# A nanobody interface on hydroxypyruvate isomerase

A surface that mixes hydrophobic side chains, charged groups and exposed backbone poses a difficult chemical problem: a binder must cover the nonpolar patches without stripping water from polar groups that it cannot partner. The site examined here, formed by loops and helices of a hydroxypyruvate isomerase from the Terrabacteria group, was such a surface. All structures and outcomes below were computed, and none has been tested by experiment.

Target sequence: MRFSANVCMLFCELPFLARFEAAAACGFGAVELWWPAGLDHGALGEAVRRAGVEVALMNLDAGDVAGGDRGYVNDASRSAEFRRHVPAALDLAERLGCRQVNALAGRALPGVDAGAQLATARENIGFAADAAAQRGIRVVIEPVNPVENPGYLLPHSGECADFIASLGRENVRLQYDVYHAQRTEGELSETIARLLPTIGHVQIADAPGRGEPGTGEIRFAHVLGLLERLGYAGHVGLEYRPTTPATADSFGWIEELGLTRR

Starting nanobody (VHH, 122 residues): EVQLVESGGGLVQPGGSLRLSCAASGFTFSDYQMGWFRQAPGQEREFVAWILWNGFGTYYSDSAKGRFTISRDNAKNTVYLQMNSLKPEDTGVYFCAFPLRPWDYPEYFSSWGQGTQVTVSS

Folding the sequences together gives this model.
Amino acid sequence: MRFSANVCMLFCELPFLARFEAAAACGFGAVELWWPAGLDHGALGEAVRRAGVEVALMNLDAGDVAGGDRGYVNDASRSAEFRRHVPAALDLAERLGCRQVNALAGRALPGVDAGAQLATARENIGFAADAAAQRGIRVVIEPVNPVENPGYLLPHSGECADFIASLGRENVRLQYDVYHAQRTEGELSETIARLLPTIGHVQIADAPGRGEPGTGEIRFAHVLGLLERLGYAGHVGLEYRPTTPATADSFGWIEELGLTRR
Amino acid sequence: EVQLVESGGGLVQPGGSLRLSCAASGFTFSDYQMGWFRQAPGQEREFVAWILWNGFGTYYSDSAKGRFTISRDNAKNTVYLQMNSLKPEDTGVYFCAFPLRPWDYPEYFSSWGQGTQVTVSS
């Protein structure tokens, strides 16, 4: 099992650029991050290089997240904005050695036909996928729970997999976030087994509360064991809210499950 | 739509106390680090204190340590600054703020309210 530490939710007690070395000091060989809006890309690349960690995943820009955006590929009026972002984001991904980027689908636009929004998202993600393929980079699409994200366009993993198939691109895969799946549809074991060939990245947090494994109801010994038995070879991203004051104190569940942090 | 409204400022004598409040709306408050900054006339805005999204960690400028306490109530979408042993040097407009990215550190705090005036004079 290979874990990646999400430095946007973990190590928030530290300055952002210090989090890469902090993850390495905790024994992780890999990290992941959201879109680092406003951050100096050179400084980011140096922080990653100095820490000696792999970057397993980076999100593309999600828009004005504080204002409610959860991606904007579904908004035809913002297609030019998204398409300008893609080359810059892929330049950063290459600088970081990151071969996998997440494109958030967006929240449904009021008064706009759902089919039209899906068609727009298909065109924009297809553009991103084609650009990413030129650089050896995959795009992943993540189902996001609609309880915390009202109106999310692709909240169910099966619908998201159908959307991915409709793109006709070999470099687009599913990001299966166990937390979001539990909040949306459940059936974790059956869904993982059915969709495994499509899964490019997995993320975990416990539910309810989005804390570390052991703080909620998900039996991670079973879920992680299933991923191993089925031969999942990607990373498992730790995208949770530590229930401890220091993030470093929130990783004991890994050893309790007989796993390693690498 | 995003709003930060500071209150609780006023005129106080040296050695006195004030409790500032910042009511937040229009965003998911519990996802964000929150902080307090202040600005004296003719000076640049100065970091005072900040608090982790979950309230477990609090951090202070050298001038605030031991006298000021930052806290938050995520159920009420409110961040507080308890200021004790006030000095004339603490005079200024106090702003609460949060960062562009929910997980960010104080140098990137970029959204703030209109502020509340604190005046410490004998």

Residues are numbered sequentially along each chain, without an antibody numbering scheme. Each variant was compared with its parent, the best design at that point. In the starting model, all three of the nanobody's binding loops (CDR1, CDR2 and CDR3) met the target.

## CDR2 and the flank of CDR3

The binder bearing W53Y was predicted to bind better than the starting design, and it became the parent. The original CDR2 tryptophan lay against target R241, and the tyrosine did likewise. Both rings offer a flat face suited to an arginine side chain, so the contacts alone did not explain the gain.

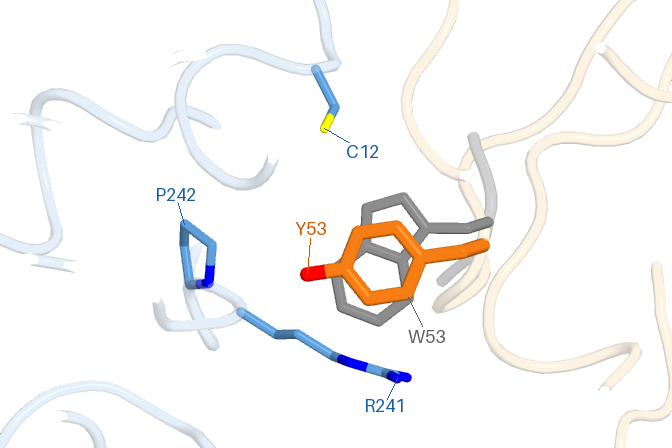
W53Y beside target C12, R241 and P242, with the old side chain in gray, the new one in orange and target residues in blue. These views use one predicted model apiece and draw its polar contacts as dashes; the text counts only contacts that most of the models share.

According to the prediction, the Y108G variant bound about as well as the parent, which was retained. In CDR3, Y108 had rested on target L39, whereas glycine made no lasting contact. That an entire ring could be removed suggested that this hydrophobic contact contributed little.

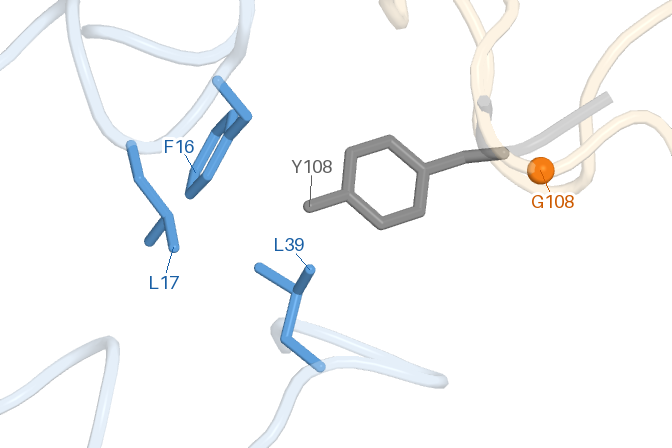
Y108G with target F16, L17 and L39.

Judged against the parent, Y53H/Y108E greatly diminished predicted binding. The two tyrosines had contacted target R241 and L39, respectively, and the variant could not be placed reliably on the target. Histidine offered the arginine a smaller, more polar ring, while glutamate brought a charge to a position beside a leucine. Either could have been costly, since tolerance of glycine at 108 did not imply tolerance of an acid.

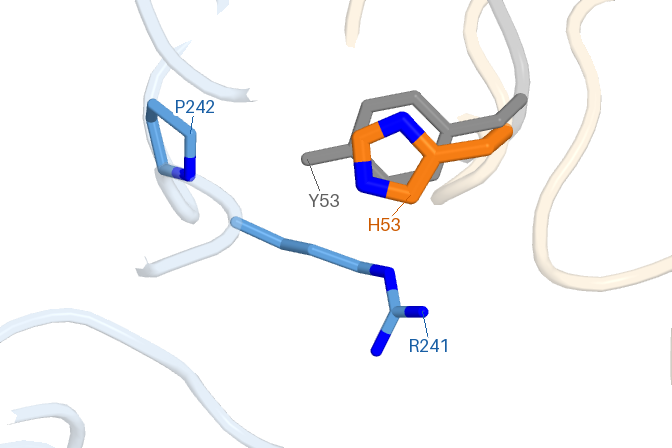
Y53H with target R241 and P242.

## CDR1 and the neighbouring loops

Q33G/R101Y was predicted to weaken binding severely. In the parent, Q33 of CDR1 only grazed target C12, while R101 of CDR3 lay along target P36 and L39. No dependable arrangement emerged for the variant. Glycine may have loosened CDR1, or a rigid ring may have fitted poorly where the flexible arginine had lain, but the two effects could not be separated.

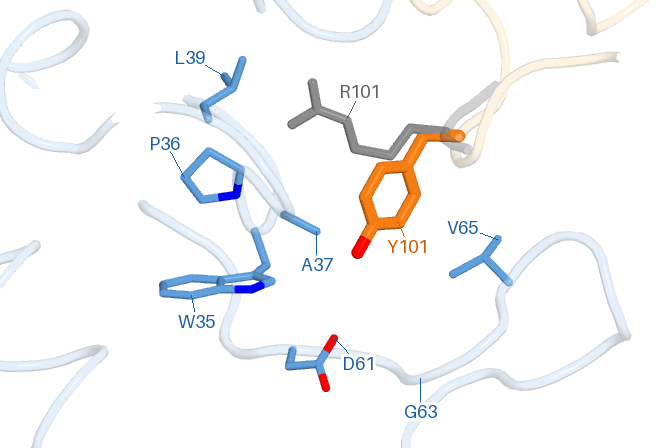
R101Y with target W35, P36, A37, L39 and V65.

The F27D/Y105F variant was also modelled as a much poorer binder, with no well-defined position on the target. In CDR1, F27 had covered target A66, and in CDR3, Y105 had covered target L14 and P15. Placing a carboxylate beside an alanine methyl group was chemically more drastic than removing a hydroxyl from a ring, although this pair alone could not assign the loss.

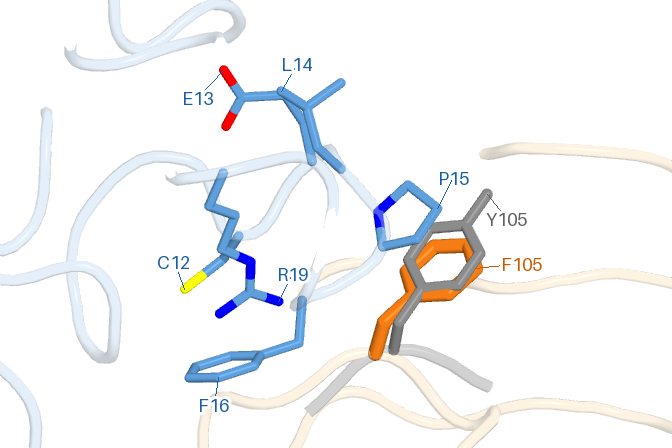
Y105F with target residues C12 to F16 and R19.

In the S30D variant, the computed hold on the target was essentially unchanged, and the parent was kept. The backbone hydrogen bond between S30 of CDR1 and target R241 gave way to a glancing contact. An aspartate near an arginine might be expected to form a salt bridge, but none appeared.

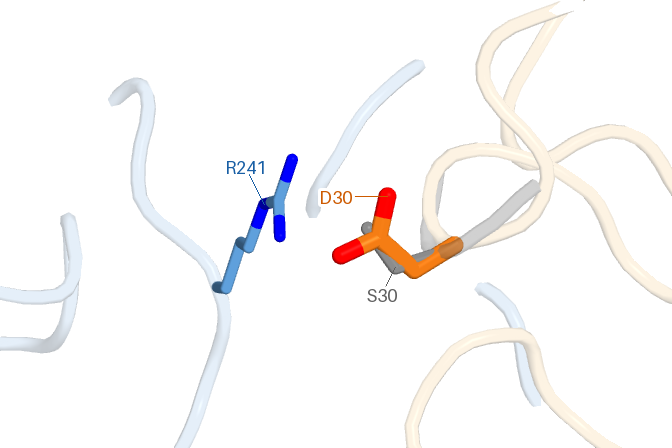
S30D with target R241.

The binder bearing Y53A was predicted to bind far more weakly than the parent, and its placement became uncertain. This single mutation reduced the CDR2 side chain lying against target R241 to a methyl group. The broad aromatic face at position 53 therefore appeared to be an important support for the interface.

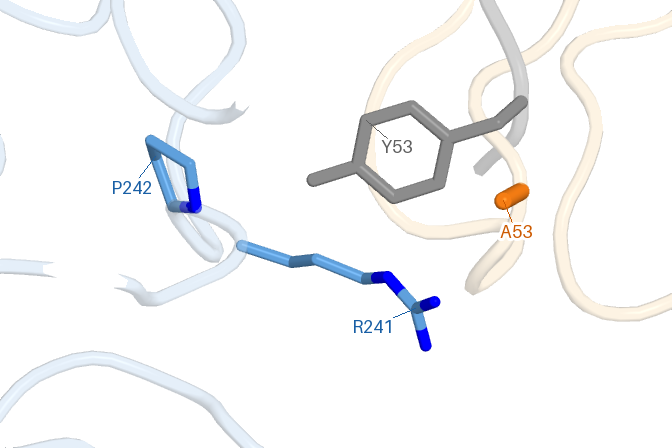
Y53A with target R241 and P242.

According to the prediction, the N54S/Y105V variant bound much worse than the parent. N54 of CDR2 had merely brushed target P242, whereas Y105 had spanned target L14 and P15. The new contacts could not be established. A short, branched valine may have failed to cover that nonpolar patch, but the serine could also have disturbed CDR2.

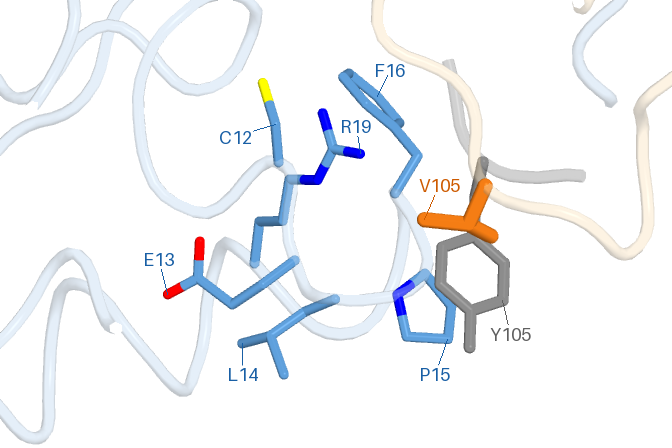
Y105V with target residues C12 to F16 and R19.

## The middle of CDR3 and its surroundings

Relative to the parent, W103Y conferred a large improvement in predicted binding and was carried forward with W53Y. The CDR3 tryptophan had contacted target C8, F16 and W34. Tyrosine kept the W34 contact and the backbone hydrogen bond to target R19, but otherwise settled against target M9, C12 and R241, forming a hydrogen bond with R241. Elsewhere, binder Y108 lost its contact with target L39. The smaller ring with its polar tip probably suited a hydrophobic recess bordered by an arginine.

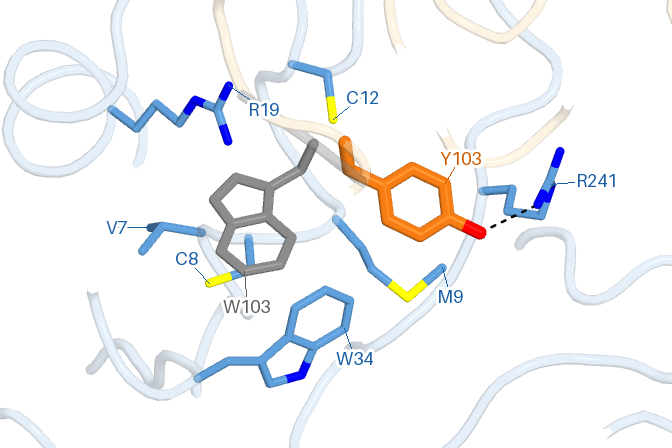
W103Y with target C8, M9, C12, R19, W34 and R241.

Q33Y/Y103E was predicted to weaken binding sharply, leaving no trustworthy model of the complex. In the new parent, Q33 formed a hydrogen bond with the backbone of target C12, a residue that Y103 also contacted. Glutamate could in principle have paired with target R241, but it would have replaced a ring with a charge beside target M9 and W34. A bulky tyrosine at 33 might also have broken the hydrogen bond, so the cause remained ambiguous.

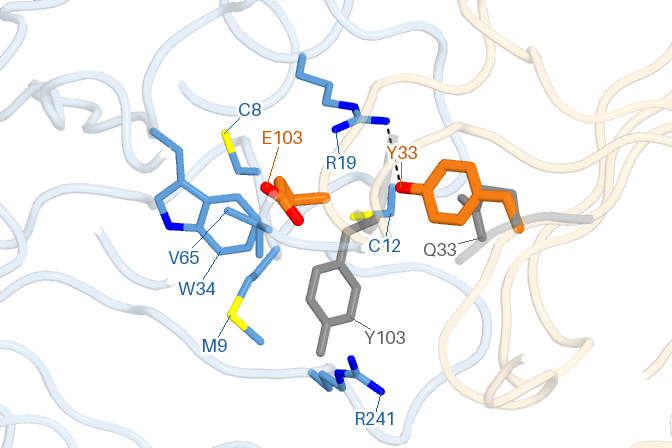
Y103E and Q33Y with target C8, M9, C12, R19, W34, V65 and R241.

The Y53S/L100Q variant was computed to be a severely impaired binder, and its bound geometry was unresolved. Y53 now lay against both C12 and R241 of the target in the parent, while L100 of CDR3 covered target A37. Loss of the ring was consistent with the Y53A result, although a polar amide in place of the leucine may have added to the cost.

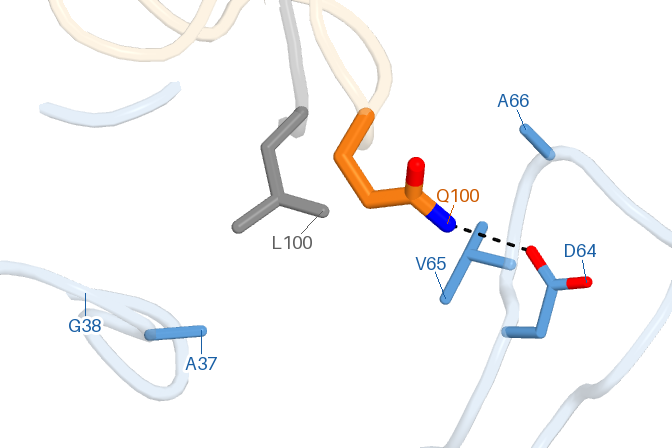
L100Q with target A37, G38, D64, V65 and A66.

In the E107I variant, the modelled hold on the target was weaker. This CDR3 glutamate had made only marginal contact with target P15, F16 and L39, and isoleucine made no persistent contact at all. Nonpolar neighbours were thus no guarantee that a hydrophobic substitution would help. The glutamate may have suited a partly solvated position or supported the shape of the loop.

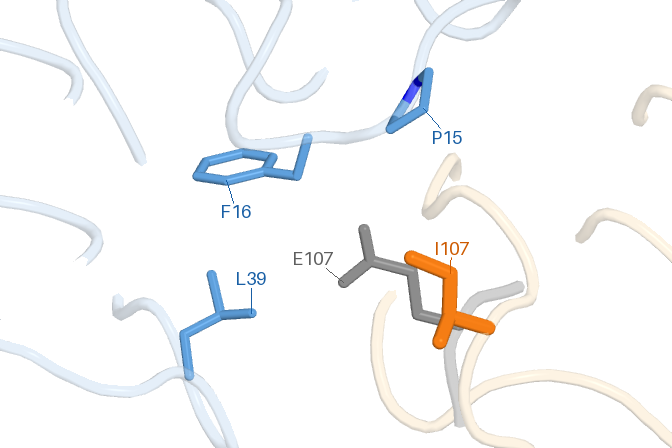
E107I with target P15, F16 and L39.

The binder bearing R101F was expected to bind far worse than the parent and adopted no clear binding mode. R101 had extended along target P36, A37 and L39 while forming a hydrogen bond with the A37 backbone. Phenylalanine supplied nonpolar surface but lacked arginine's flexibility and side-chain donors. Together with the earlier variant containing R101Y, this suggested that an aromatic ring was a poor substitute here.

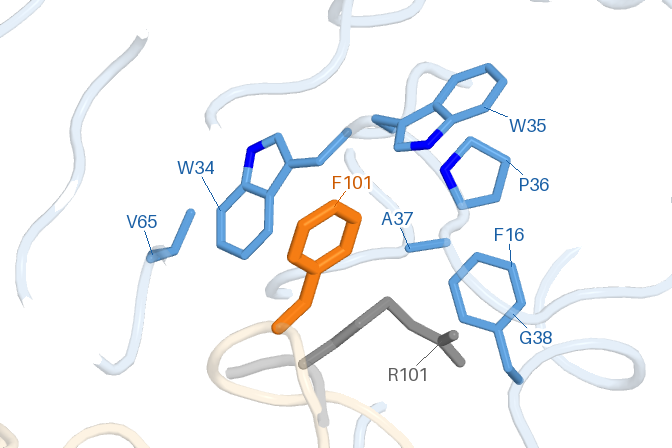
R101F with target F16, residues W34 to G38 and V65.

## The target's R241–P245 and E13–P15 loops

According to the prediction, the N54L variant bound much more weakly than the parent, and it could not be positioned with any certainty. The slight contact between N54 and target P242 did not account for so large an effect. Asparagine often stabilises tight turns, so leucine may have altered the CDR2 conformation that presented Y53 and F56.

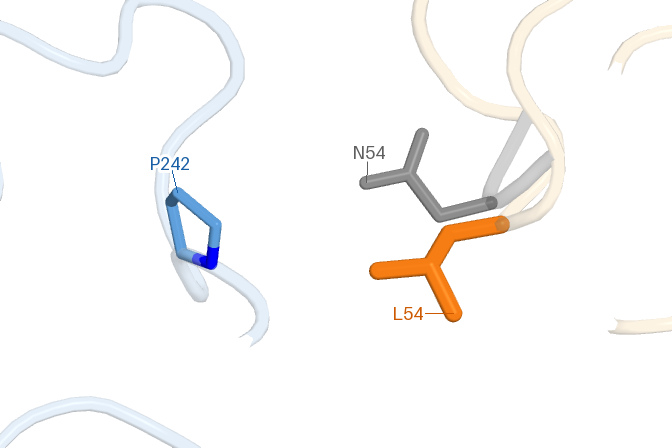
N54L with target P242.

Compared with the parent, F56T/D104E greatly reduced predicted binding. F56 of CDR2 had stretched across target T243, T244 and P245, whereas threonine reached only P245. In CDR3, D104 had lightly touched target F16 and R19, and glutamate kept only the faint R19 contact. Binder S30 also lost its backbone hydrogen bond to target R241, while binder Y108 regained target L39. Reduced coverage at position 56 was a plausible cause, but neither mutation was examined alone.

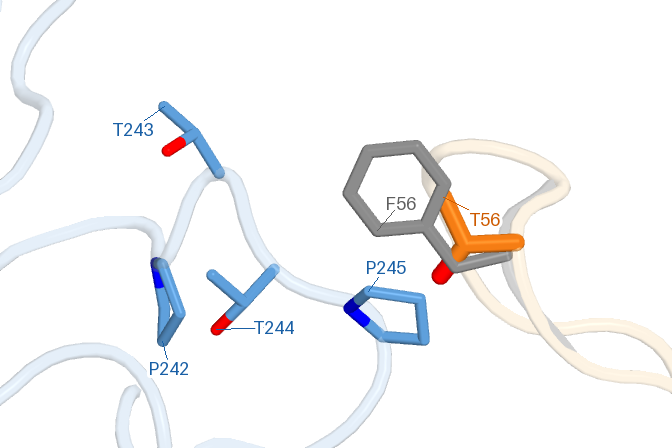
F56T with target P242, T243, T244 and P245.

S30D/Y105F was predicted to strengthen binding, and this variant became the parent. Position 30 again exchanged its backbone hydrogen bond to target R241 for a glancing contact, while F105 covered target E13, L14 and P15 just as the parent's tyrosine had. The contacts gave no clear reason for the gain. The earlier neutrality of S30D hinted that the less polar ring was helpful, but that comparison had involved a different parent. The result also made F27D the likelier source of the loss in F27D/Y105F.

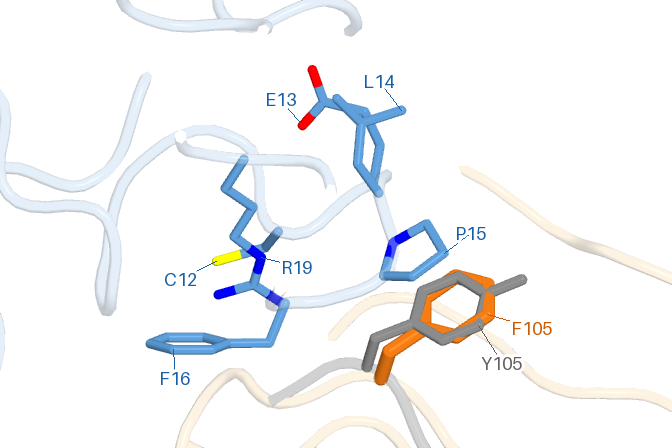
Y105F with target C12, E13, L14, P15, F16 and R19.

The Y53T variant was modelled as a far poorer binder than this parent, with no settled position on the target. Threonine retained a hydroxyl but lacked the ring that had lain against target C12 and R241. As with alanine, the likely deficit was aromatic surface.

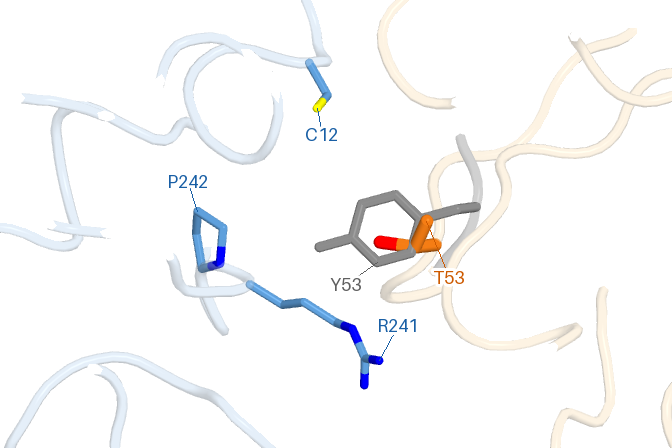
Y53T with target C12, R241 and P242.

## The interface as a whole

The best design overall carried S30D/W53Y/W103Y/Y105F. It ranked far above the starting nanobody in predicted binding, and its interface was modelled with moderate confidence.

Final sequence: EVQLVESGGGLVQPGGSLRLSCAASGFTFDDYQMGWFRQAPGQEREFVAWILYNGFGTYYSDSAKGRFTISRDNAKNTVYLQMNSLKPEDTGVYFCAFPLRPYDFPEYFSSWGQGTQVTVSS

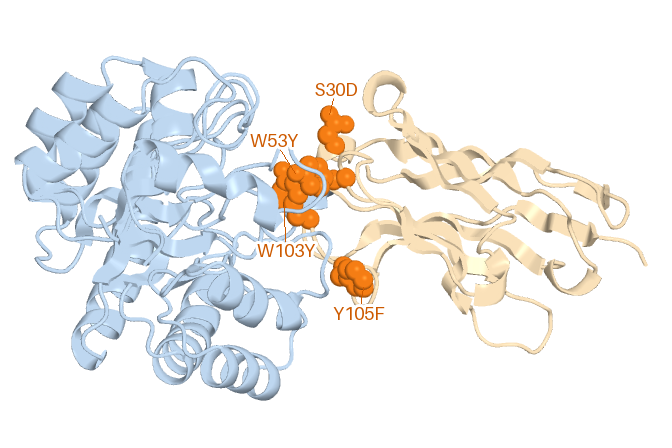
The final complex, with the target in pale blue, the binder in pale orange and the S30D/W53Y/W103Y/Y105F side chains as orange spheres.

The predictions favoured a binder that surrounded target R241 with tyrosines at positions 53 and 103. Each outperformed tryptophan, and Y103 combined packing against target M9, C12 and W34 with a hydrogen bond to the arginine. They also favoured arginine at 101, reaching the target A37 backbone, and the retention of N54 and E107 despite their sparse contacts. Evidence for phenylalanine at 27, 56 and 105, leucine at 100 and glutamine at 33 was less direct, because these positions changed only in paired mutations. Salt bridges from binder D31 to target R241 and from binder D104 to target R19 were present in the final model, although their contributions were not isolated.

Position 30 tolerated aspartate, and position 108 tolerated glycine, even though Y108 lay against target L39 in the final model. The predictions argued against small side chains at 53, an aromatic ring at 101 and aliphatic replacements at 54 or 107, and more tentatively against acids at the hydrophobic contacts made by positions 27 and 103.